Nanobody substitutions at the surface of a Streptomyces anti-sigma B factor antagonist

The starting design is a nanobody that rests against a mostly helical face of its target, an anti-sigma B factor antagonist from an unclassified Streptomyces. All structures and effects described here come from prediction rather than measurement.

Target sequence: MTATPHPHQHQHSPSDERHAAVVTRTDDGDTVTIVVGGRLEWDDAALTVQLSDVDRVTIVDLRELTWADSALLNALLHAQRQLRRTDGHLILRGPLQPVVRRLFDLTGTASYFTFAEAGEDD

Starting nanobody: QVQLVESGGGLVQAGGSLRLSCAASRSISNVDSMGWYRQAPGKQRELVADIINDRFLLYADSVKGRFTIARDNAKNTAYLQMNSLKPEDTAVYYCNAGRVNSPGEQLWGQGTQVTVSS

Predicted starting complex, target first:
């Protein structure tokens, strides 16, 4: 916790079992990897914040995501289109859990993204 | 060979309006999205608006409520209506077209200058 906490920020608590999303970012110089786990609700800006300044090959790892709604799609599409400014591109890492896969199927948006599966990290 | 031609830029006073057009030289099969990016001097190019398959409309936060993107598929043309213009909207505006999931196959226009005076 910082010495000057921001009064408007929601604190992320490990004990909040209402399934707040966990979003972590790793940058290895050539590739940004963002891992999303838990439940990504429409009012959770964590993924959008982590995607806001990407400018190179970006992997969004969705394997631990257990729930999402159309706000996930909006965040991913916005990031993918923003990456065109730098010739970067977005890769979604699966396999997807069933409810998340259904979101892409029902919206017809799976073909809008490049998917990679587990085991391609090697 | 497909070319993108931008038009509609110019000088306008703050609070005014401009309409940008981006016409493709012929029908673009395999093009799912058309959109607009802008670059001000000393800044990185940024996404302004994009329309994907006539289904998804994306806007930068800085232009929401002021700019509207539309596409006329019969004319292979995208439009950006810019209202309530501000000096910070001053930039070169570039049209982009391509498949949503093919970053290496993007077409870019030459850019059109928009200048908003206070």
């Amino acid at each position: 916790m910082t010495a000057t906490p921001h009064p408007h920020q929601h604190q992320h608590s490990p004990s909040d079992e209402r399934h707040a999303a966990v979003v972590t970012r790793t940058d290895d110089g050539d590739t940004v990897t963002i891992v999303v786990g838990g439940r990504l609700e429409w009012d959770d800006a964590a993924l959008t914040v982590q995607l806001s300044d990407v400018d190179r090959v970006t992997i969004v790892d969705l394997r631990e995501l257990t729930w999402a709604d159309s706000a996930l799609l909006n965040a991913l599409l916005h990031a993918q289109r923003q990456l065109r400014r730098t010739d970067g591109h977005l890769i979604l890492r699966g396999p997807l859990q069933p409810v998340v896969r259904r979101l892409f199927d029902l919206t017809g948006t799976a073909s809008y993204f490049t998917f990679a599966e587990a085991g391609e990290d090697d | 060979q497909v070319q993108l031609v931008e038009s509609g830029g110019g000088l306008v006073q703050a609070g005014g309006s401009l309409r940008l057009s981006c016409a493709a030289s012929r029908s673009i099969s395999n093009v799912d999205s058309m959109g607009w990016y802008r670059q001000a001097p000393g800044k990185q190019r940024e996404l302004v608006a994009d329309i994907i398959n006539d289904r998804f409309l994306l806007y930068a936060d800085s232009v929401k409520g002021r700019f509207t993107i539309a596409r006329d598929n019969a004319k292979n043309t995208a439009y950006l209506q810019m209202n309530s213009l501000k000096p910070e909207d001053t930039a070169v505006y570039y049209c982009n077209a391509g498949r949503v999931n093919s970053p290496g196959e993007q077409l870019w226009g030459q850019g059109t200058q928009v200048t908003v005076s206070s």

Residues are numbered sequentially along each chain, without an antibody numbering scheme. The binder's CDR2 covers target Leu77, Arg81 and Tyr112, while CDR3 reaches target Arg84 and the stretch ending at Thr114. Framework Tyr37 and Leu47 also meet the helix bearing target Arg81. Every variant is made from, and compared with, the working design, meaning the best so far. Substitutions are always in the binder.

1. Problem: What follows from p.Ser33Ala in CDR1 with p.Asn101Arg in CDR3? Solution: The variant ranks far worse and has no reliable placement. Ser33 hydrogen-bonds to target Arg81 and Arg84, and Asn101 to target Thr114 and the Phe113 backbone. Alanine lacks the hydroxyl, and arginine may be too long to replace asparagine.

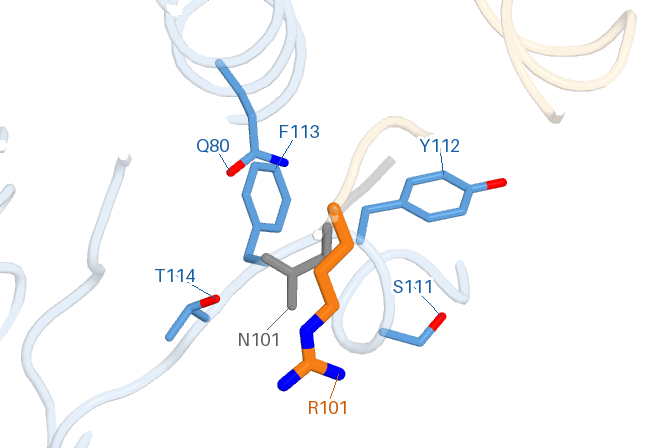
The p.Asn101Arg site near target Tyr112, Phe113 and Thr114, with the old side chain gray, the new orange and target residues blue. Dashes in these pictures mark polar contacts in a single prediction; the discussion ignores those that don't recur across predictions.

2. Problem: How do p.Asp50Trp and p.Phe56Leu, both in CDR2, fare? Solution: They are computed to be highly unfavorable, leaving the pose uncertain. Tryptophan cannot make Asp50's salt bridge to target Arg81, and leucine offers less surface than the Phe56 ring to target Leu77, Thr109 and Tyr112.

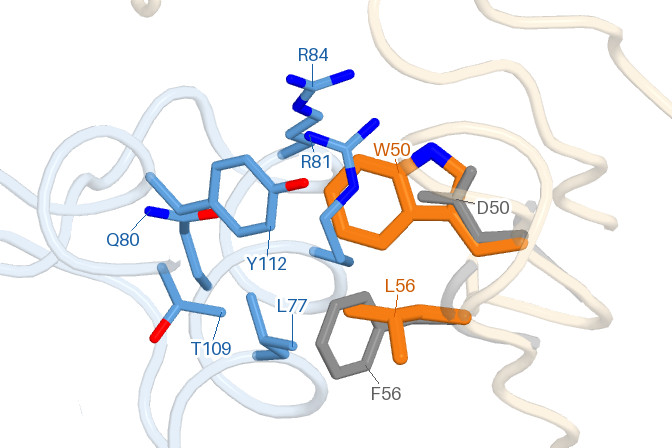
p.Asp50Trp and p.Phe56Leu overlaid on the earlier pose, near target Leu77, Arg81 and Tyr112.

3. Problem: What happens with p.Arg99Tyr and p.Asn101Thr in CDR3? Solution: The modelled interface deteriorates sharply, and no dependable pose emerges. Arg99 bonds to target Arg84 through its backbone, which tyrosine shares, so suspicion leans toward threonine being too short for Asn101's hydrogen bonds.

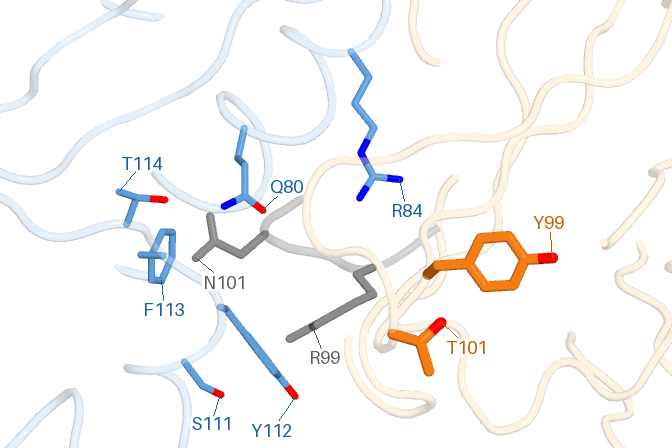
p.Arg99Tyr and p.Asn101Thr overlaid on the earlier pose, near target Arg84, Phe113 and Thr114.

4. Problem: What comes of p.Val31Lys, p.Ile52Val and p.Val100Ala, one in each CDR? Solution: This combination ranks much worse and cannot be placed with confidence. Val31 has no consistent contact, but Ile52 and Val100 both lean on target Tyr112, with Ile52 also meeting Leu77 and Arg81. Shrinking both may loosen the packing.

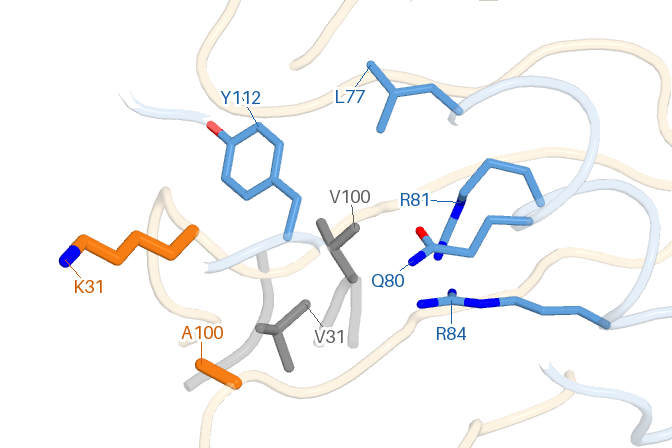
p.Val31Lys and p.Val100Ala overlaid on the earlier pose, with target Arg81, Arg84 and Tyr112.

5. Problem: What is the effect of p.Asp50Arg with p.Asn101Asp? Solution: The pair is computed to be strongly unfavorable, again without a settled pose. Arg50 would repel target Arg81, formerly this position's salt-bridge partner. Asp101 keeps asparagine's shape but loses its hydrogen-bond donor.

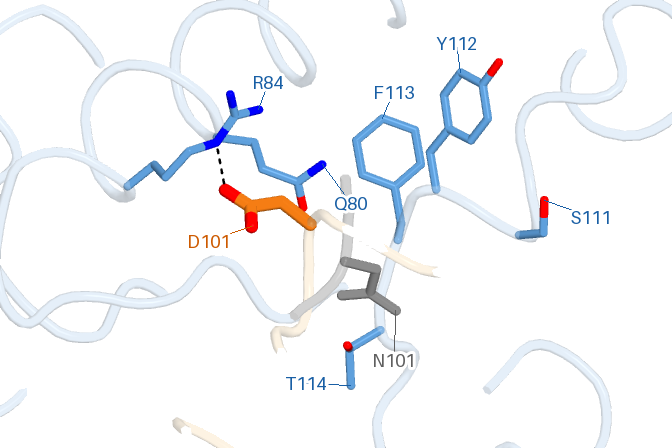
p.Asn101Asp near target Tyr112, Phe113 and Thr114.

6. Problem: How do p.Asn53Asp and p.Leu57Ile in CDR2 perform with p.Ser102Asp in CDR3? Solution: The modelled interface improves, and this becomes the working design. Asp53 retains the hydrogen bond to target Tyr112 and adds packing there. Asp102 grazes target Arg84, while position 57 stays out of contact. Binder Asn96 switches its bond from target Arg84 to Arg81, Ser33 lets go of Arg84, and Val100 gains contacts with target Gln80 and Arg81. Added negative charge may suit this arginine-rich face, though no substitution is isolated.

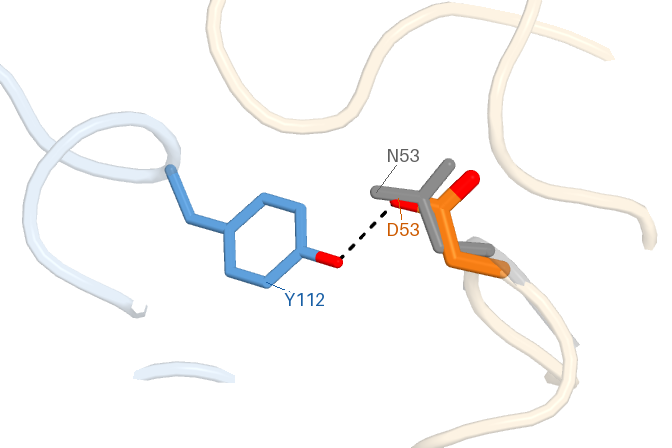
p.Asn53Asp beside target Tyr112.

7. Problem: What do p.Leu58Gln in CDR2 and p.Asp102Gly in CDR3 do? Solution: The variant ranks far worse. Gln58 adds hydrogen bonds to the backbone of target Asn74 and His78 but loses leucine's contact with Arg81. Gly102 gives up the light touch on target Arg84, and binder Val100 parts from target Gln80, Arg81 and Tyr112. The new bonds apparently cannot offset these losses.

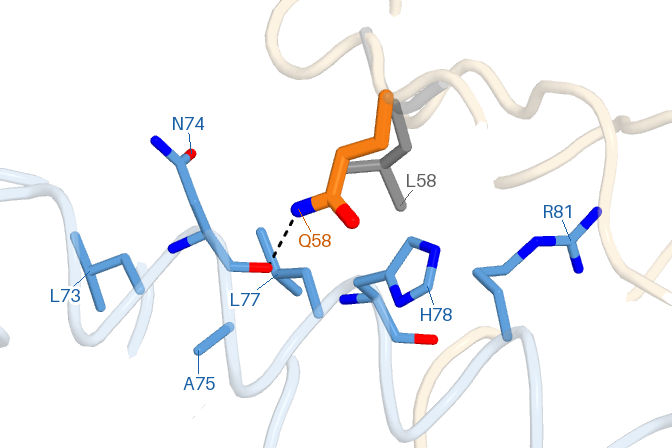
p.Leu58Gln near target Asn74, Leu77 and His78.

8. Problem: What results from p.Asn96Phe and p.Asp102Glu in CDR3? Solution: The modelled interface deteriorates greatly. Phe96 lies against target Arg81 but cannot supply asparagine's hydrogen bond, and binder Leu58 and Val100 lose touch with that arginine. Glu102 brushes target Arg84 as aspartate does, making position 96 the likelier cause.

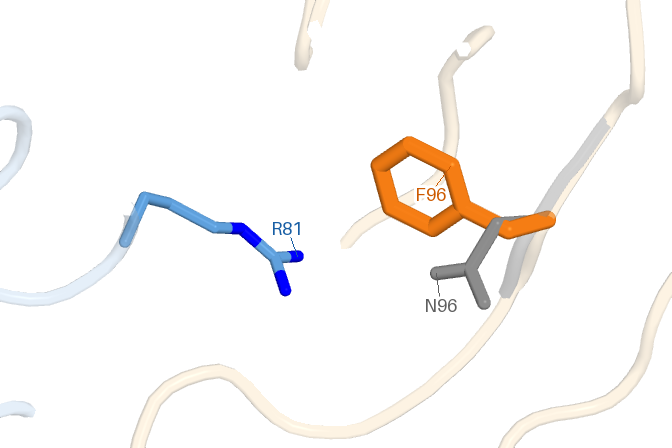
p.Asn96Phe beside target Arg81, with the old binder overlaid on the new pose.

9. Problem: How does p.Ser33Ala fare alongside p.Gly104Arg in CDR3? Solution: The pair is computed to be highly favorable and joins the working design. Ala33 trades a hydrogen bond to target Arg81 for nonpolar contact with it. Binder Pro103 settles against target Arg84, while Leu58 and Val100 leave Arg81. Neither glycine nor arginine at 104 contacts the target consistently, so the contacts do not explain so large a gain. Alanine's tolerance here hints that Arg101 was the trouble in variant 1.

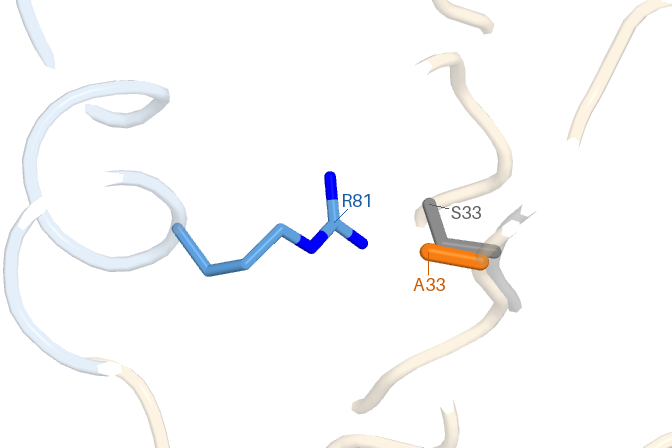
p.Ser33Ala beside target Arg81.

10. Problem: What follows from p.Asp50Ser with p.Pro103Asn in CDR3? Solution: The variant ranks much worse, its placement unresolved. Serine cannot form the salt bridge to target Arg81. Replacing proline, which rests on target Arg84, may also make the loop more flexible.

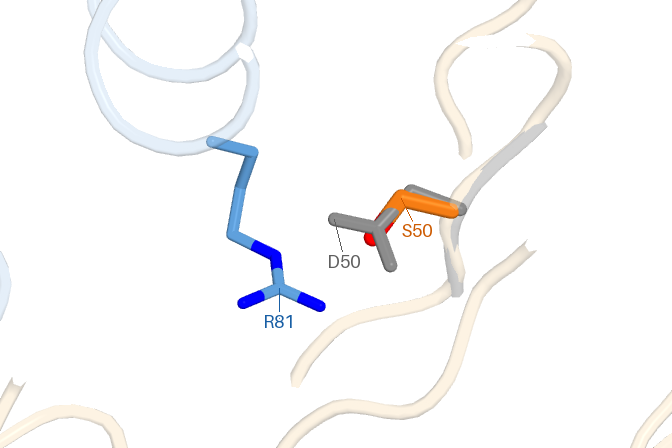
p.Asp50Ser overlaid on the earlier pose, beside target Arg81.

11. Problem: What happens with p.Ala33Thr and p.Val100Ala? Solution: The result ranks worse. Thr33 restores a hydrogen bond to target Arg81 and keeps the packing. Ala100 preserves backbone bonds to target Gln80 and Arg84 but no longer packs against Gln80, and binder Leu47 leaves target His78. Fit may matter more here than an extra bond.

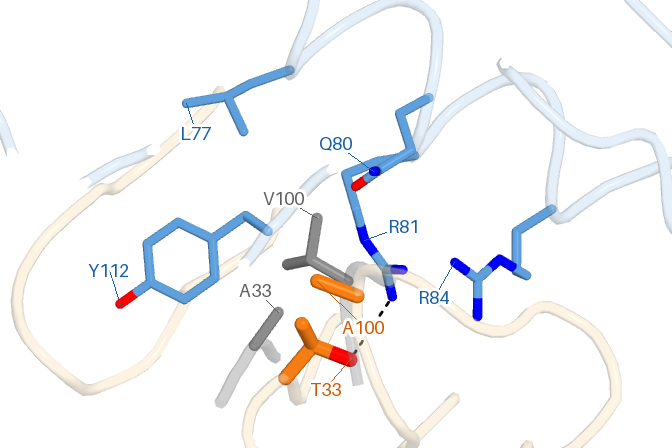
p.Ala33Thr and p.Val100Ala near target Gln80, Arg81 and Tyr112.

12. Problem: How do p.Leu58Ile and p.Asn96Tyr perform? Solution: They are computed to be very unfavorable, with no trustworthy pose. Isoleucine changes the shape presented to target Leu77 and His78. Tyrosine, like phenylalanine earlier, puts a bulky ring where a small amide bonds to target Arg81.

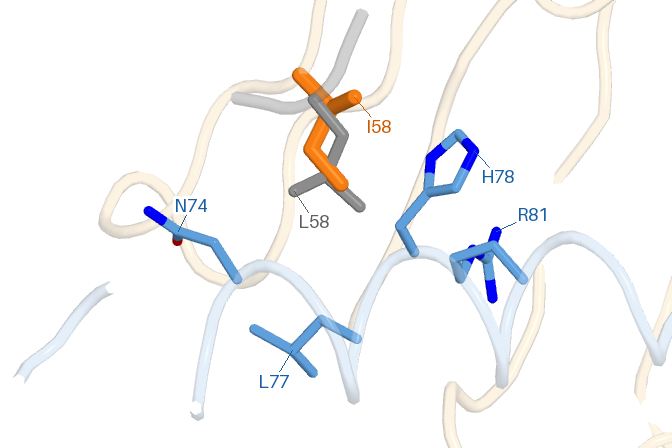
p.Leu58Ile near target Leu77 and His78.

13. Problem: What comes of p.Arg55Pro and p.Leu58Asp in CDR2 with p.Pro103Trp? Solution: The modelled interface deteriorates markedly. Pro55 loses the hydrogen bond to the target Thr107 backbone. Asp58 bonds to target His78 but abandons Leu77, a poor partner for a charge. Trp103 meets target His89 instead of Arg84, and binder Ala33 and Leu47 lose their packing against target Arg81.

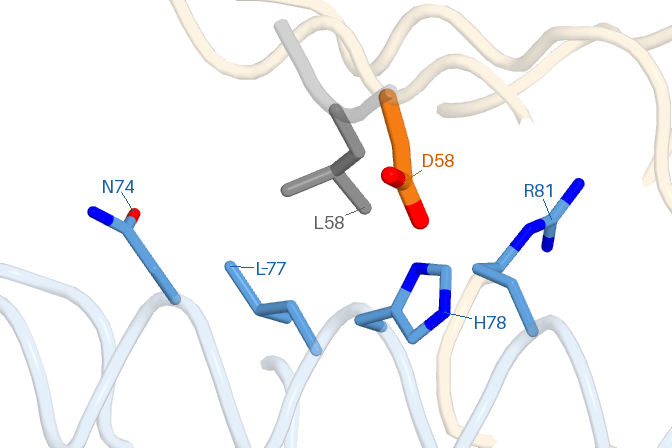
p.Leu58Asp near target Leu77 and His78.

14. Problem: What is the effect of p.Asp32Ser in CDR1 with p.Asp50Asn? Solution: The variant ranks far worse and finds no convincing pose. Asp32 only skims target Tyr112, whereas Asp50 pairs with target Arg81. Asparagine is similar in size but neutral, suggesting that the charge matters, although two acids disappear together.

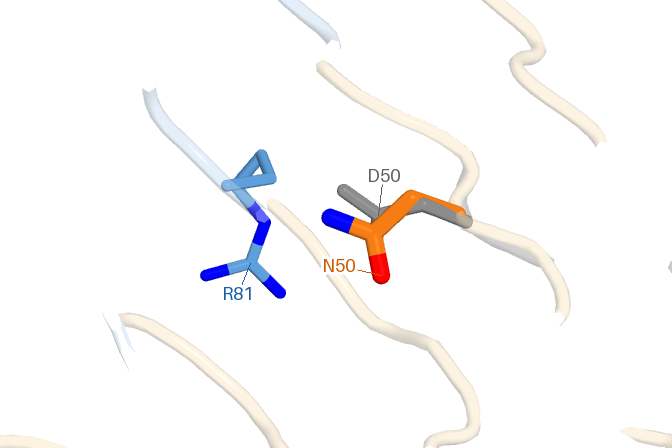
p.Asp50Asn overlaid on the earlier pose, beside target Arg81.

15. Problem: What do p.Leu58Ile, p.Val100Ile and p.Asn101Trp do? Solution: Together they are computed to be strongly unfavorable. Ile58 keeps leucine's partners. Ile100 adds contact with target Arg81 but loses the backbone bond to Gln80. Trp101 still covers target Tyr112 and Phe113 and reaches Thr114 through its own backbone, but forfeits asparagine's bonds to the target Ser111 and Phe113 backbone. Bulk seems a poor replacement for those bonds.

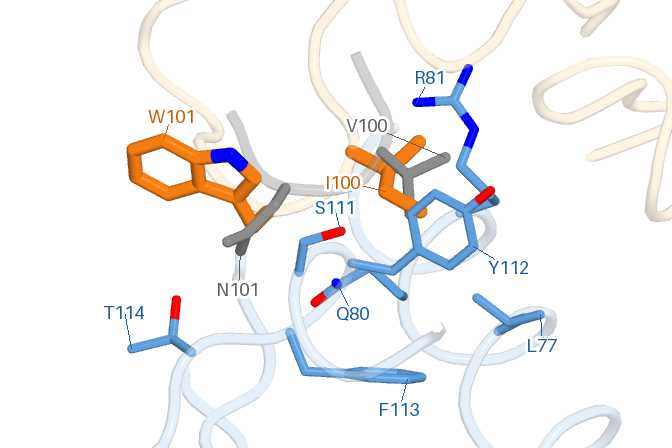
p.Val100Ile and p.Asn101Trp near target Gln80, Tyr112 and Phe113.

16. Problem: What results from p.Ala33Asp with p.Asn101Tyr? Solution: The pair ranks much worse. Asp33 forms salt bridges to target Arg81 and Arg84, but Tyr101 loses all of asparagine's steady contacts, and binder Val100 detaches from target Gln80. The weakened CDR3 contacts probably outweigh the charge pairing.

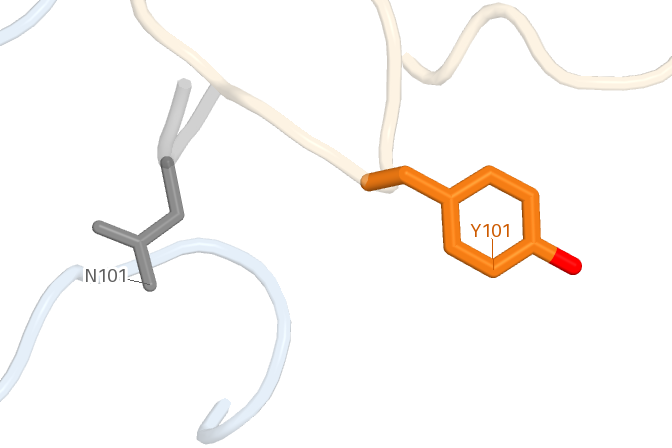
p.Asn101Tyr, with the old binder overlaid on the new pose and no target residue close enough to draw.

17. Problem: How do p.Ala33Tyr, p.Arg99Ser and p.Pro103Gln fare? Solution: The modelled interface deteriorates severely, and the pose becomes uncertain. Tyrosine may crowd target Arg81, where alanine fits. The other substitutions could reshape the loop in which Arg99 and Pro103 meet target Arg84.

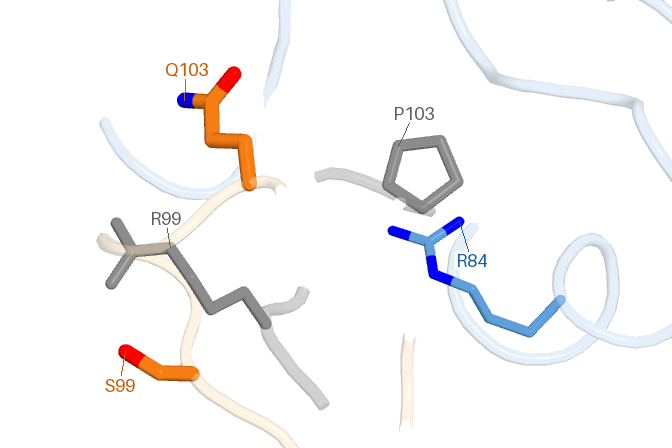
p.Arg99Ser and p.Pro103Gln overlaid on the earlier pose, near target Arg84.

The best design overall is variant 9, carrying p.Ser33Ala, p.Asn53Asp, p.Leu57Ile, p.Ser102Asp and p.Gly104Arg. It ranks far better than the start, and its predicted interface is moderately confident.

Final nanobody: QVQLVESGGGLVQAGGSLRLSCAASRSISNVDAMGWYRQAPGKQRELVADIIDDRFILYADSVKGRFTIARDNAKNTAYLQMNSLKPEDTAVYYCNAGRVNDPREQLWGQGTQVTVSS

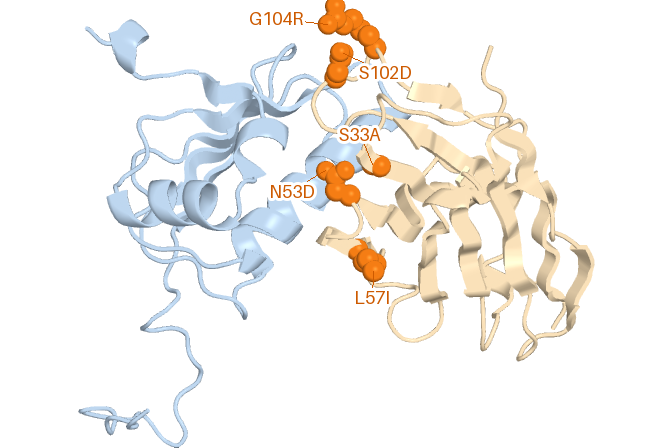
The final complex, with the target pale blue, the binder pale orange and substituted side chains as orange spheres.

What does this target want from a binder? Substitutions always come in groups here, so single-position preferences are inferences. Around target Arg81, the predictions favor an acid at binder position 50, a small amide at 96 and a small side chain at 33, supported by framework Tyr37 and Leu47. Across target Leu77, His78 and Tyr112, they favor the nonpolar Ile52, Phe56 and Leu58, with Asp53 bonding to Tyr112. In CDR3, they favor Val100 against target Gln80, Pro103 against target Arg84, and Asn101 bonding along target Ser111 to Thr114. They argue against removing the charge at 50, replacing Asn101, placing rings at 33 or 96, making 58 polar, or trading established packing for extra hydrogen bonds.